Substitutions in a minibinder against a Streptomyces acyl carrier protein

The target is an acyl carrier protein from Streptomyces: MPHYRAKEDHREMQPMSDCYEALAYQLTHSFSIPRKKITPSATLDDVGLDSLGVVELFLSLQEIWGIPLDEGQVTPSLTIAQTATLIEKQLTAARGDTAP

The starting binder, which serves as the first baseline: SPFLSEEGQREARKRYQLRRARRFLRRLYRLKSRLEARGDGRLTRELIRVTERLIAAVYVYMRRVQQ

All structures and outcomes here come from comparing computer-predicted interfaces, and none is measured.

Step 1. What happens with tyrosine in place of Phe24, in the binder's first helix?

Result: Predicted binding is far weaker. Phe24 lies against the target's Leu52, Val55, Glu56 and Leu59, whereas the variant cannot be placed reliably. This largely nonpolar patch probably accommodates an added hydroxyl poorly.

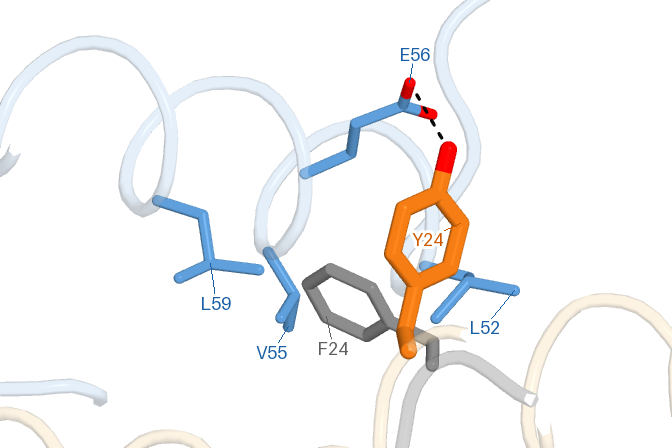
Position 24 with the old phenylalanine in gray, the new tyrosine in orange, and target Leu52, Val55, Glu56 and Leu59 in blue. These views use one predicted model apiece and draw its polar contacts as dashes; the text follows the consensus of the predictions, so the two can differ.

Step 2. How does proline in place of the binder's Arg27, in the same helix, fare?

Result: It ranks far lower. Arg27 touches target Leu59 and forms a salt bridge with Glu63. Proline removes the charge and tends to break helices, and either could explain why no dependable complex emerges.

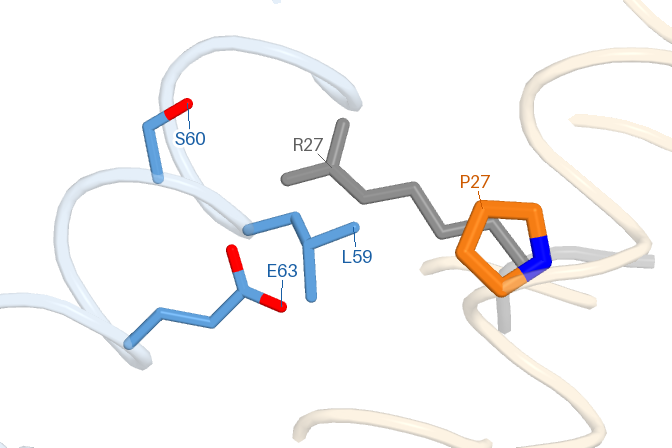
Proline replacing Arg27, overlaid on the baseline pose, near target Leu59, Ser60 and Glu63.

Step 3. What about histidine in place of Arg20, also in the binder's first helix?

Result: The substitution is computed to be unfavorable. Arg20 pairs with the target's Asp50 and Glu56 while resting on Leu52. Histidine, shorter and mostly uncharged, is unlikely to span both acids, and the variant's position is uncertain.

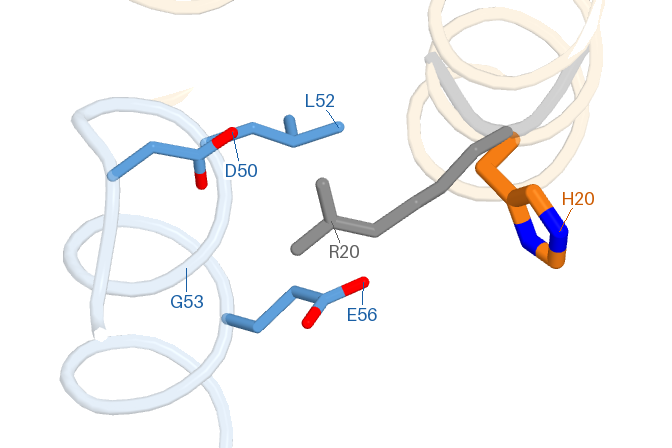
Histidine replacing Arg20, overlaid on the baseline pose, near target Asp50, Leu52 and Glu56.

Step 4. What does histidine in place of Arg53 do in the binder's second helix?

Result: The design ranks much lower. Arg53 lies along Glu71, in a target loop, and makes a salt bridge to it. The variant has no clear docking position, perhaps because this acidic loop suits a long, positive side chain.

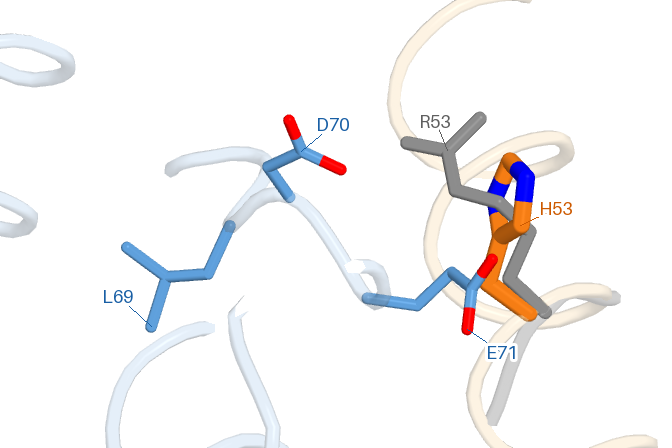
Histidine replacing Arg53, overlaid on the baseline pose, near target Leu69, Asp70 and Glu71.

Step 5. How does the binder respond to lysine in place of Arg20?

Result: Predicted binding is much weaker, and the fit becomes unresolved. Lysine keeps the charge, so charge alone seems insufficient. Together with histidine, this suggests that bridging target Asp50 and Glu56 takes arginine's reach and broad guanidinium group.

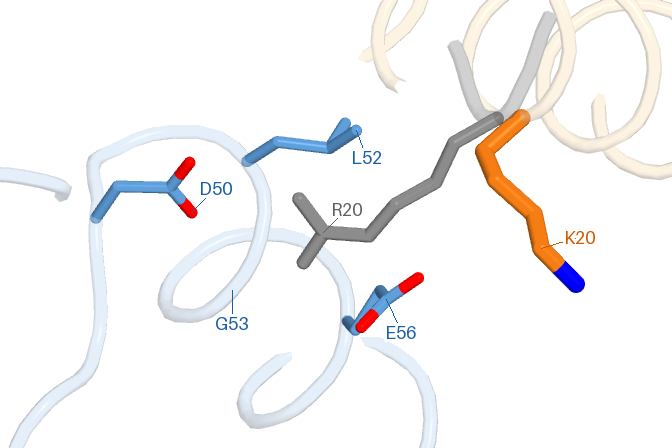
Lysine replacing Arg20, overlaid on the baseline pose, near target Asp50, Leu52 and Glu56.

Step 6. What follows from methionine in place of Val58, in the binder's second helix?

Result: This is computed to be strongly unfavorable. Val58 sits against target Leu52, while the variant yields no trustworthy arrangement. Both residues are hydrophobic, so methionine's extra length may be the difficulty.

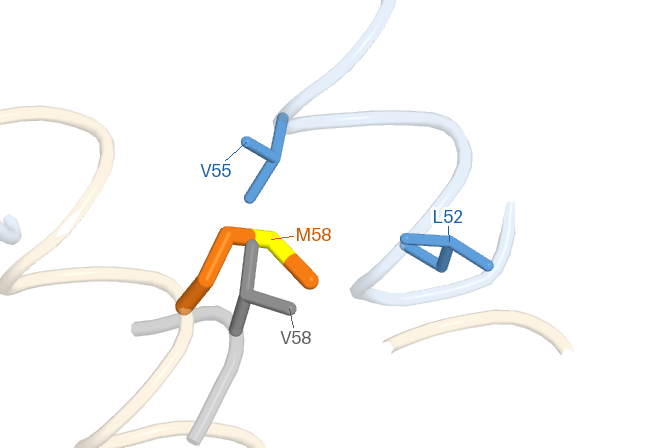
Methionine replacing Val58, near target Leu52 and Val55.

Step 7. What is the effect of serine in place of Leu28, in the binder's first helix?

Result: The variant ranks far below the baseline. Leu28 helps cover target Leu59, and a small polar residue would presumably leave a gap there. The model cannot settle on a placement.

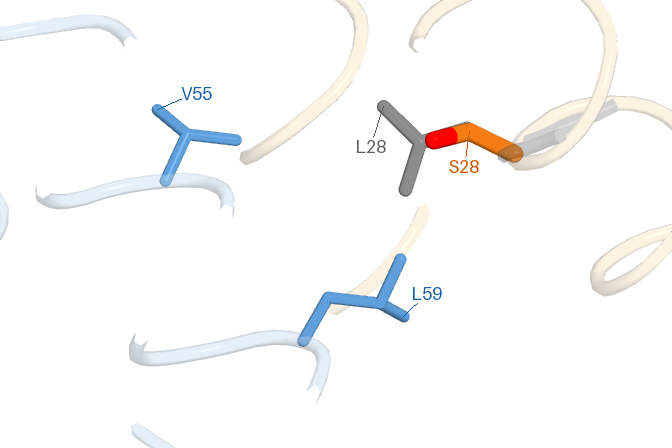
Serine replacing Leu28, overlaid on the baseline pose, near target Val55 and Leu59.

Step 8. How about tyrosine in place of Ala21, in the same binder helix?

Result: Predicted binding is far weaker. Ala21 only grazes target Leu52, and with tyrosine the complex is poorly defined. A light contact need not mean spare room, and the ring may crowd its neighbors.

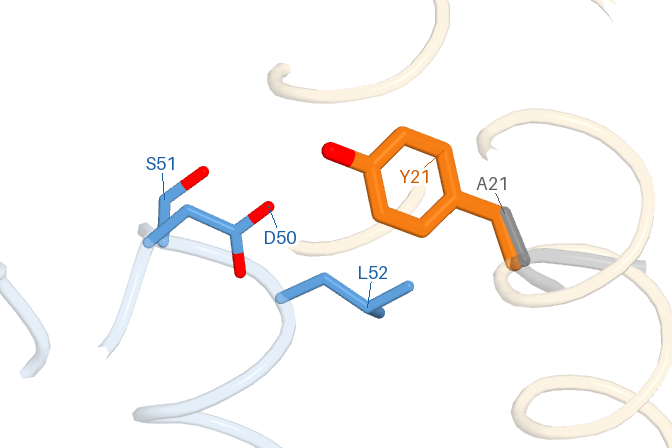
Tyrosine replacing Ala21, overlaid on the baseline pose, near target Asp50, Ser51 and Leu52.

Step 9. What happens with asparagine in place of the binder's Arg53?

Result: It ranks far lower, with no credible docking. Like histidine, asparagine lacks the length and steady positive charge that arginine offers target Glu71, which may account for both outcomes.

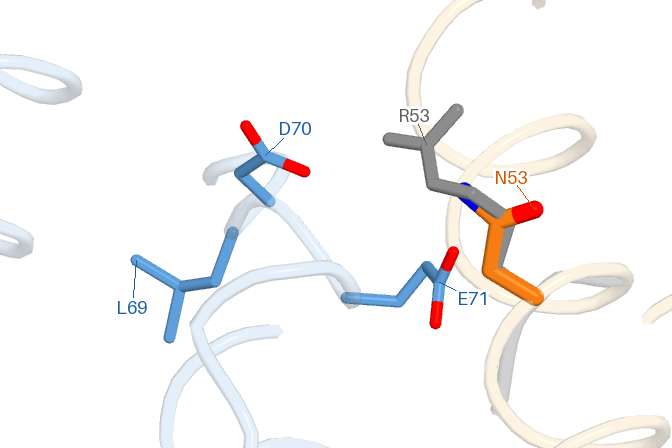
Asparagine replacing Arg53, overlaid on the baseline pose, near target Leu69, Asp70 and Glu71.

Step 10. How does lysine in place of the binder's Phe24 compare?

Result: The change is computed to be very unfavorable, and the pose is indeterminate. Although target Glu56 is close, lysine brings a charge to Leu52, Val55 and Leu59. Both replacements of Phe24 point to a preference for a wholly nonpolar side chain.

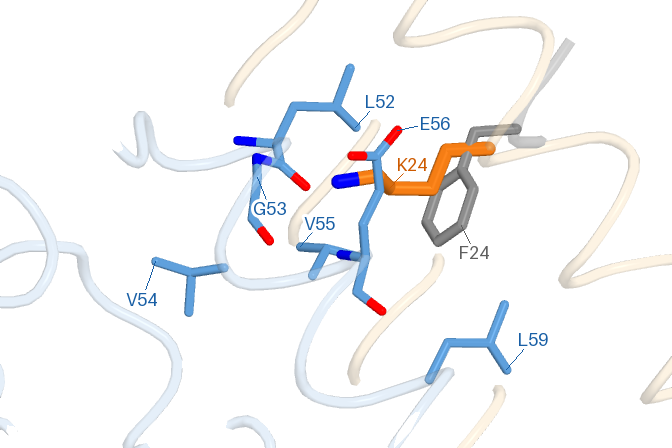
Lysine replacing Phe24, overlaid on the baseline pose, near target Leu52, Val55, Glu56 and Leu59.

Step 11. What does alanine in place of Val50 do in the binder's second helix?

Result: Predicted binding is stronger, and this design becomes the baseline. Valine touches target Pro68 and Leu69, alanine only Pro68. The binder's Leu54 gains target Phe58, its Leu47 leaves Gln62, and its Arg53 trades the Glu71 salt bridge for contact with Asp70, so that particular bridge appears dispensable. The smaller residue may let the helix settle better against the loop.

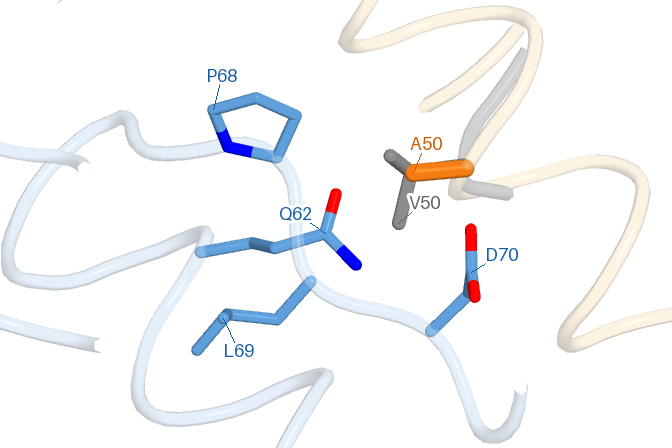
Alanine replacing Val50, near target Gln62, Pro68, Leu69 and Asp70.

Step 12. What comes of tyrosine in place of Leu31, in the binder's first helix?

Result: The design ranks far higher, and Tyr31 joins Ala50 in the baseline. Leucine merely brushes target Leu59 and Gln62, whereas tyrosine lies against Leu59 and Glu63. The binder's Phe24 shifts from Leu52 toward Val55 and Leu59, and its Leu54 also engages Leu59. The longer side chain probably fills out an underused edge of the interface.

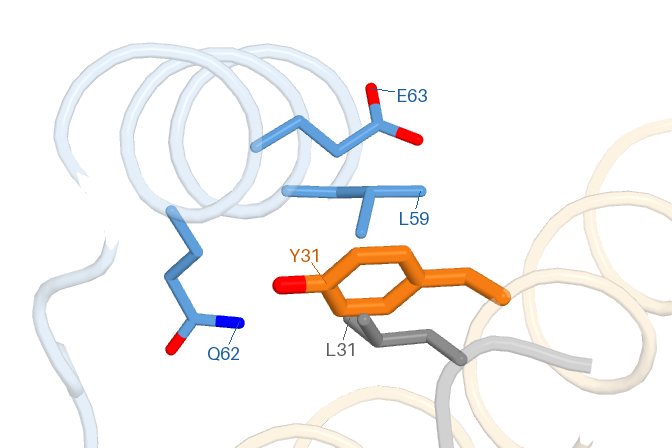
Tyrosine replacing Leu31, near target Leu59, Gln62 and Glu63.

Step 13. What about phenylalanine in place of Tyr61, in the binder's second helix?

Result: Predicted binding is essentially unchanged, so Tyr61 stays. Either ring rests on target Leu52, which the binder's Phe24 also regains in the variant. The hydroxyl seems to contribute little.

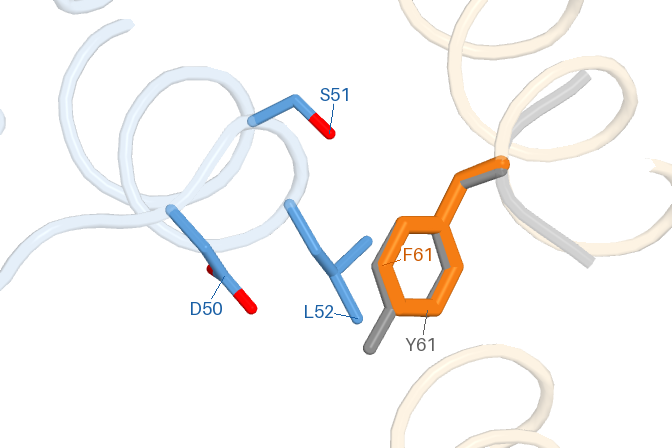
Phenylalanine replacing Tyr61, near target Asp50, Ser51 and Leu52.

Step 14. How does aspartate in place of Gln17 fare in the binder's first helix?

Result: It is computed to be unfavorable and is not kept. Gln17 has no consistent target contact, aspartate just skims Leu52, and the binder's Phe24 regains Leu52. These contacts do not explain the drop, though repulsion from the acidic target surface is possible.

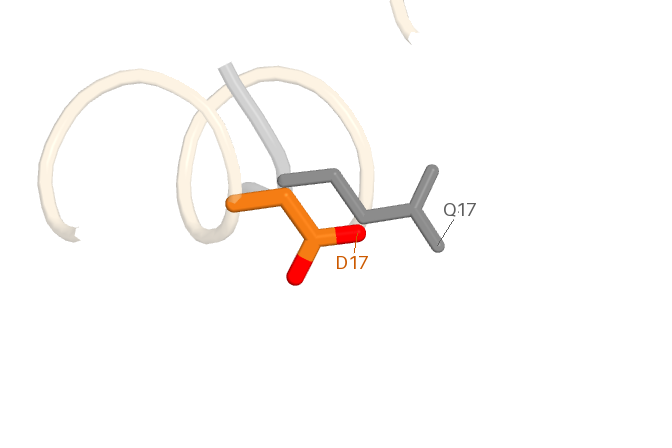
Aspartate replacing Gln17, with no target residue close enough to be drawn.

Step 15. What happens with lysine in place of Leu54, in the binder's second helix?

Result: The variant ranks higher and becomes the baseline. Leucine contacts target Val55, Phe58, Leu59 and Val74. Lysine keeps all but Val74, and adds a salt bridge to Glu71 and hydrogen bonds to Gln62 and the Leu69 backbone. The binder's Tyr31 and Leu47 backbone also hydrogen-bond to Gln62, while its Phe24 regains Leu52 and its Arg53 stops packing against Asp70. Lysine likely suits this site because its carbon chain covers the nonpolar residues while its amine finds polar partners.

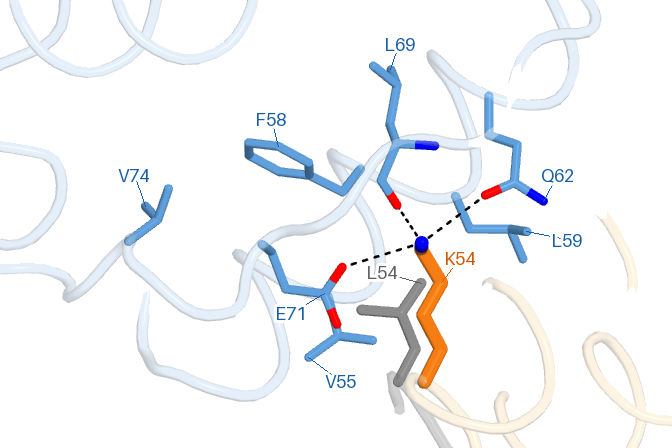
Lysine replacing Leu54, near target Val55, Phe58, Leu59, Gln62, Leu69 and Glu71.

Step 16. What is the effect of serine in place of Leu47, in the same binder helix?

Result: The two designs rank about level, and Leu47 remains. Serine gives up leucine's packing against target Gln62, Gly66, Ile67 and Pro68 but keeps the backbone hydrogen bond to Gln62. The binder's Tyr31 now touches Gln62 without hydrogen-bonding, and its Arg42 loses a salt bridge to Asp97. The lost contacts apparently carry little weight.

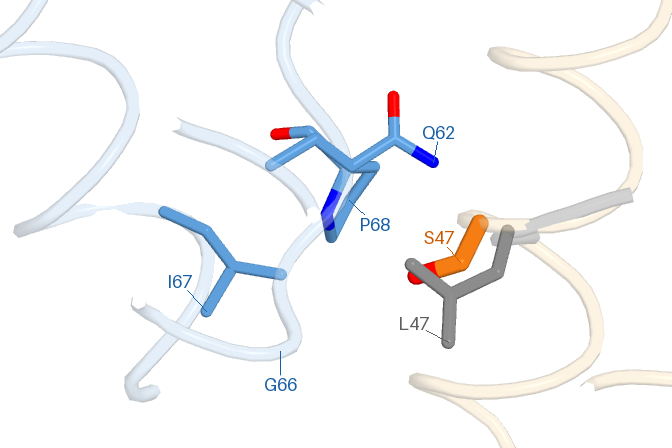
Serine replacing Leu47, near target Gln62, Gly66, Ile67 and Pro68.

Step 17. How does methionine in place of the binder's Leu47 compare?

Result: It is computed to be neutral, and the baseline stands. Methionine retains target Gly66, Ile67, Pro68 and the backbone bond to Gln62. Packing against Gln62 passes to the binder's Tyr31, its Leu43 meets Pro68, and its Tyr61 loses a hydrogen bond to Asp50. As with serine, side-chain identity seems secondary here.

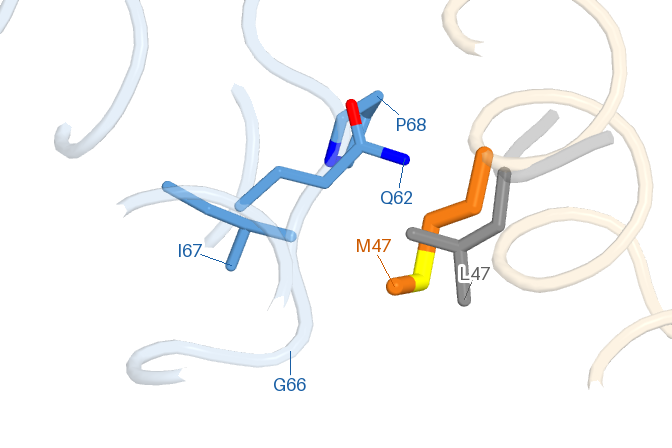
Methionine replacing Leu47, near target Gln62, Gly66, Ile67 and Pro68.

Step 18. What does arginine in place of the binder's Tyr31 do?

Result: Predicted binding is about the same, so Tyr31 is kept. Arginine stays against target Glu63 and adds a salt bridge to it, but loses Leu59 and the hydrogen bond to Gln62. Hydrogen bonds from the binder's Arg27 to Ser60 and its Leu47 backbone to Gln62 also disappear. The salt bridge may offset these losses, and reaching Glu63 could be what both residues offer over leucine.

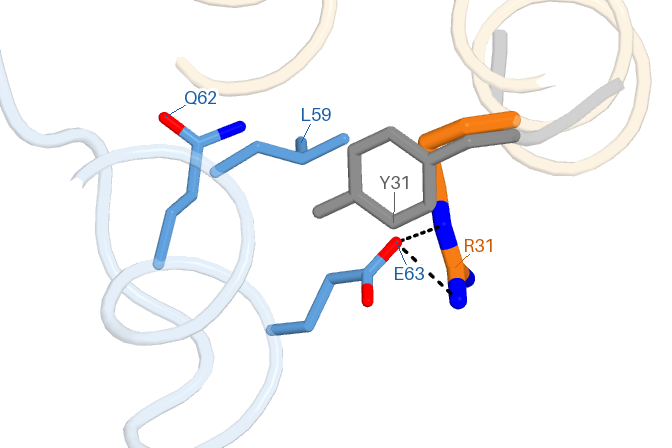
Arginine replacing Tyr31, near target Leu59, Gln62 and Glu63.

The best design overall carries Tyr31, Ala50 and Lys54, ranks far above the start, and has a confidently predicted interface: SPFLSEEGQREARKRYQLRRARRFLRRLYRYKSRLEARGDGRLTRELIRATERKIAAVYVYMRRVQQ

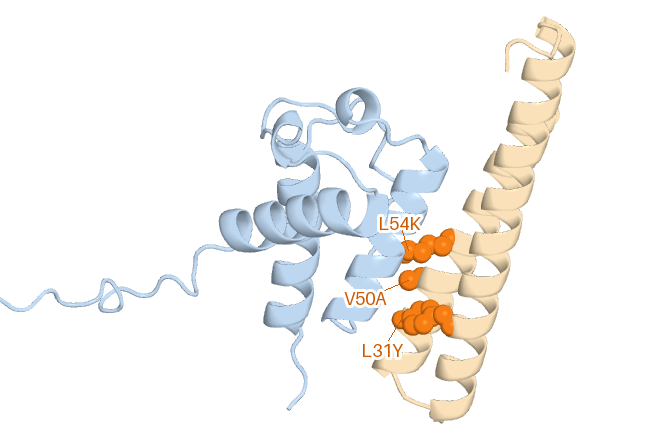
The whole final complex, with the target in pale blue, the binder in pale orange, and side chains that differ from the start as orange spheres.

The predictions favor a binder that covers the target's Leu52, Val55 and Leu59 with well-fitted nonpolar side chains: phenylalanine at binder position 24, leucine at 28 and valine at 58, with either tested ring at 61. Around this patch they favor arginine at 20 for target Asp50 and Glu56, at 27 for Glu63, and at 53 for the Asp70 and Glu71 loop. Position 31 does best with a long residue that reaches Glu63, position 50 with a small one against Pro68, and position 54 with lysine, which combines packing with polar bonds. Position 47 is tolerant.

The predictions disfavor added polarity at 24 or 28, extra bulk at 21 or 58, proline at 27, aspartate at 17, and shorter replacements for Arg20 or Arg53, including charge-preserving lysine at 20.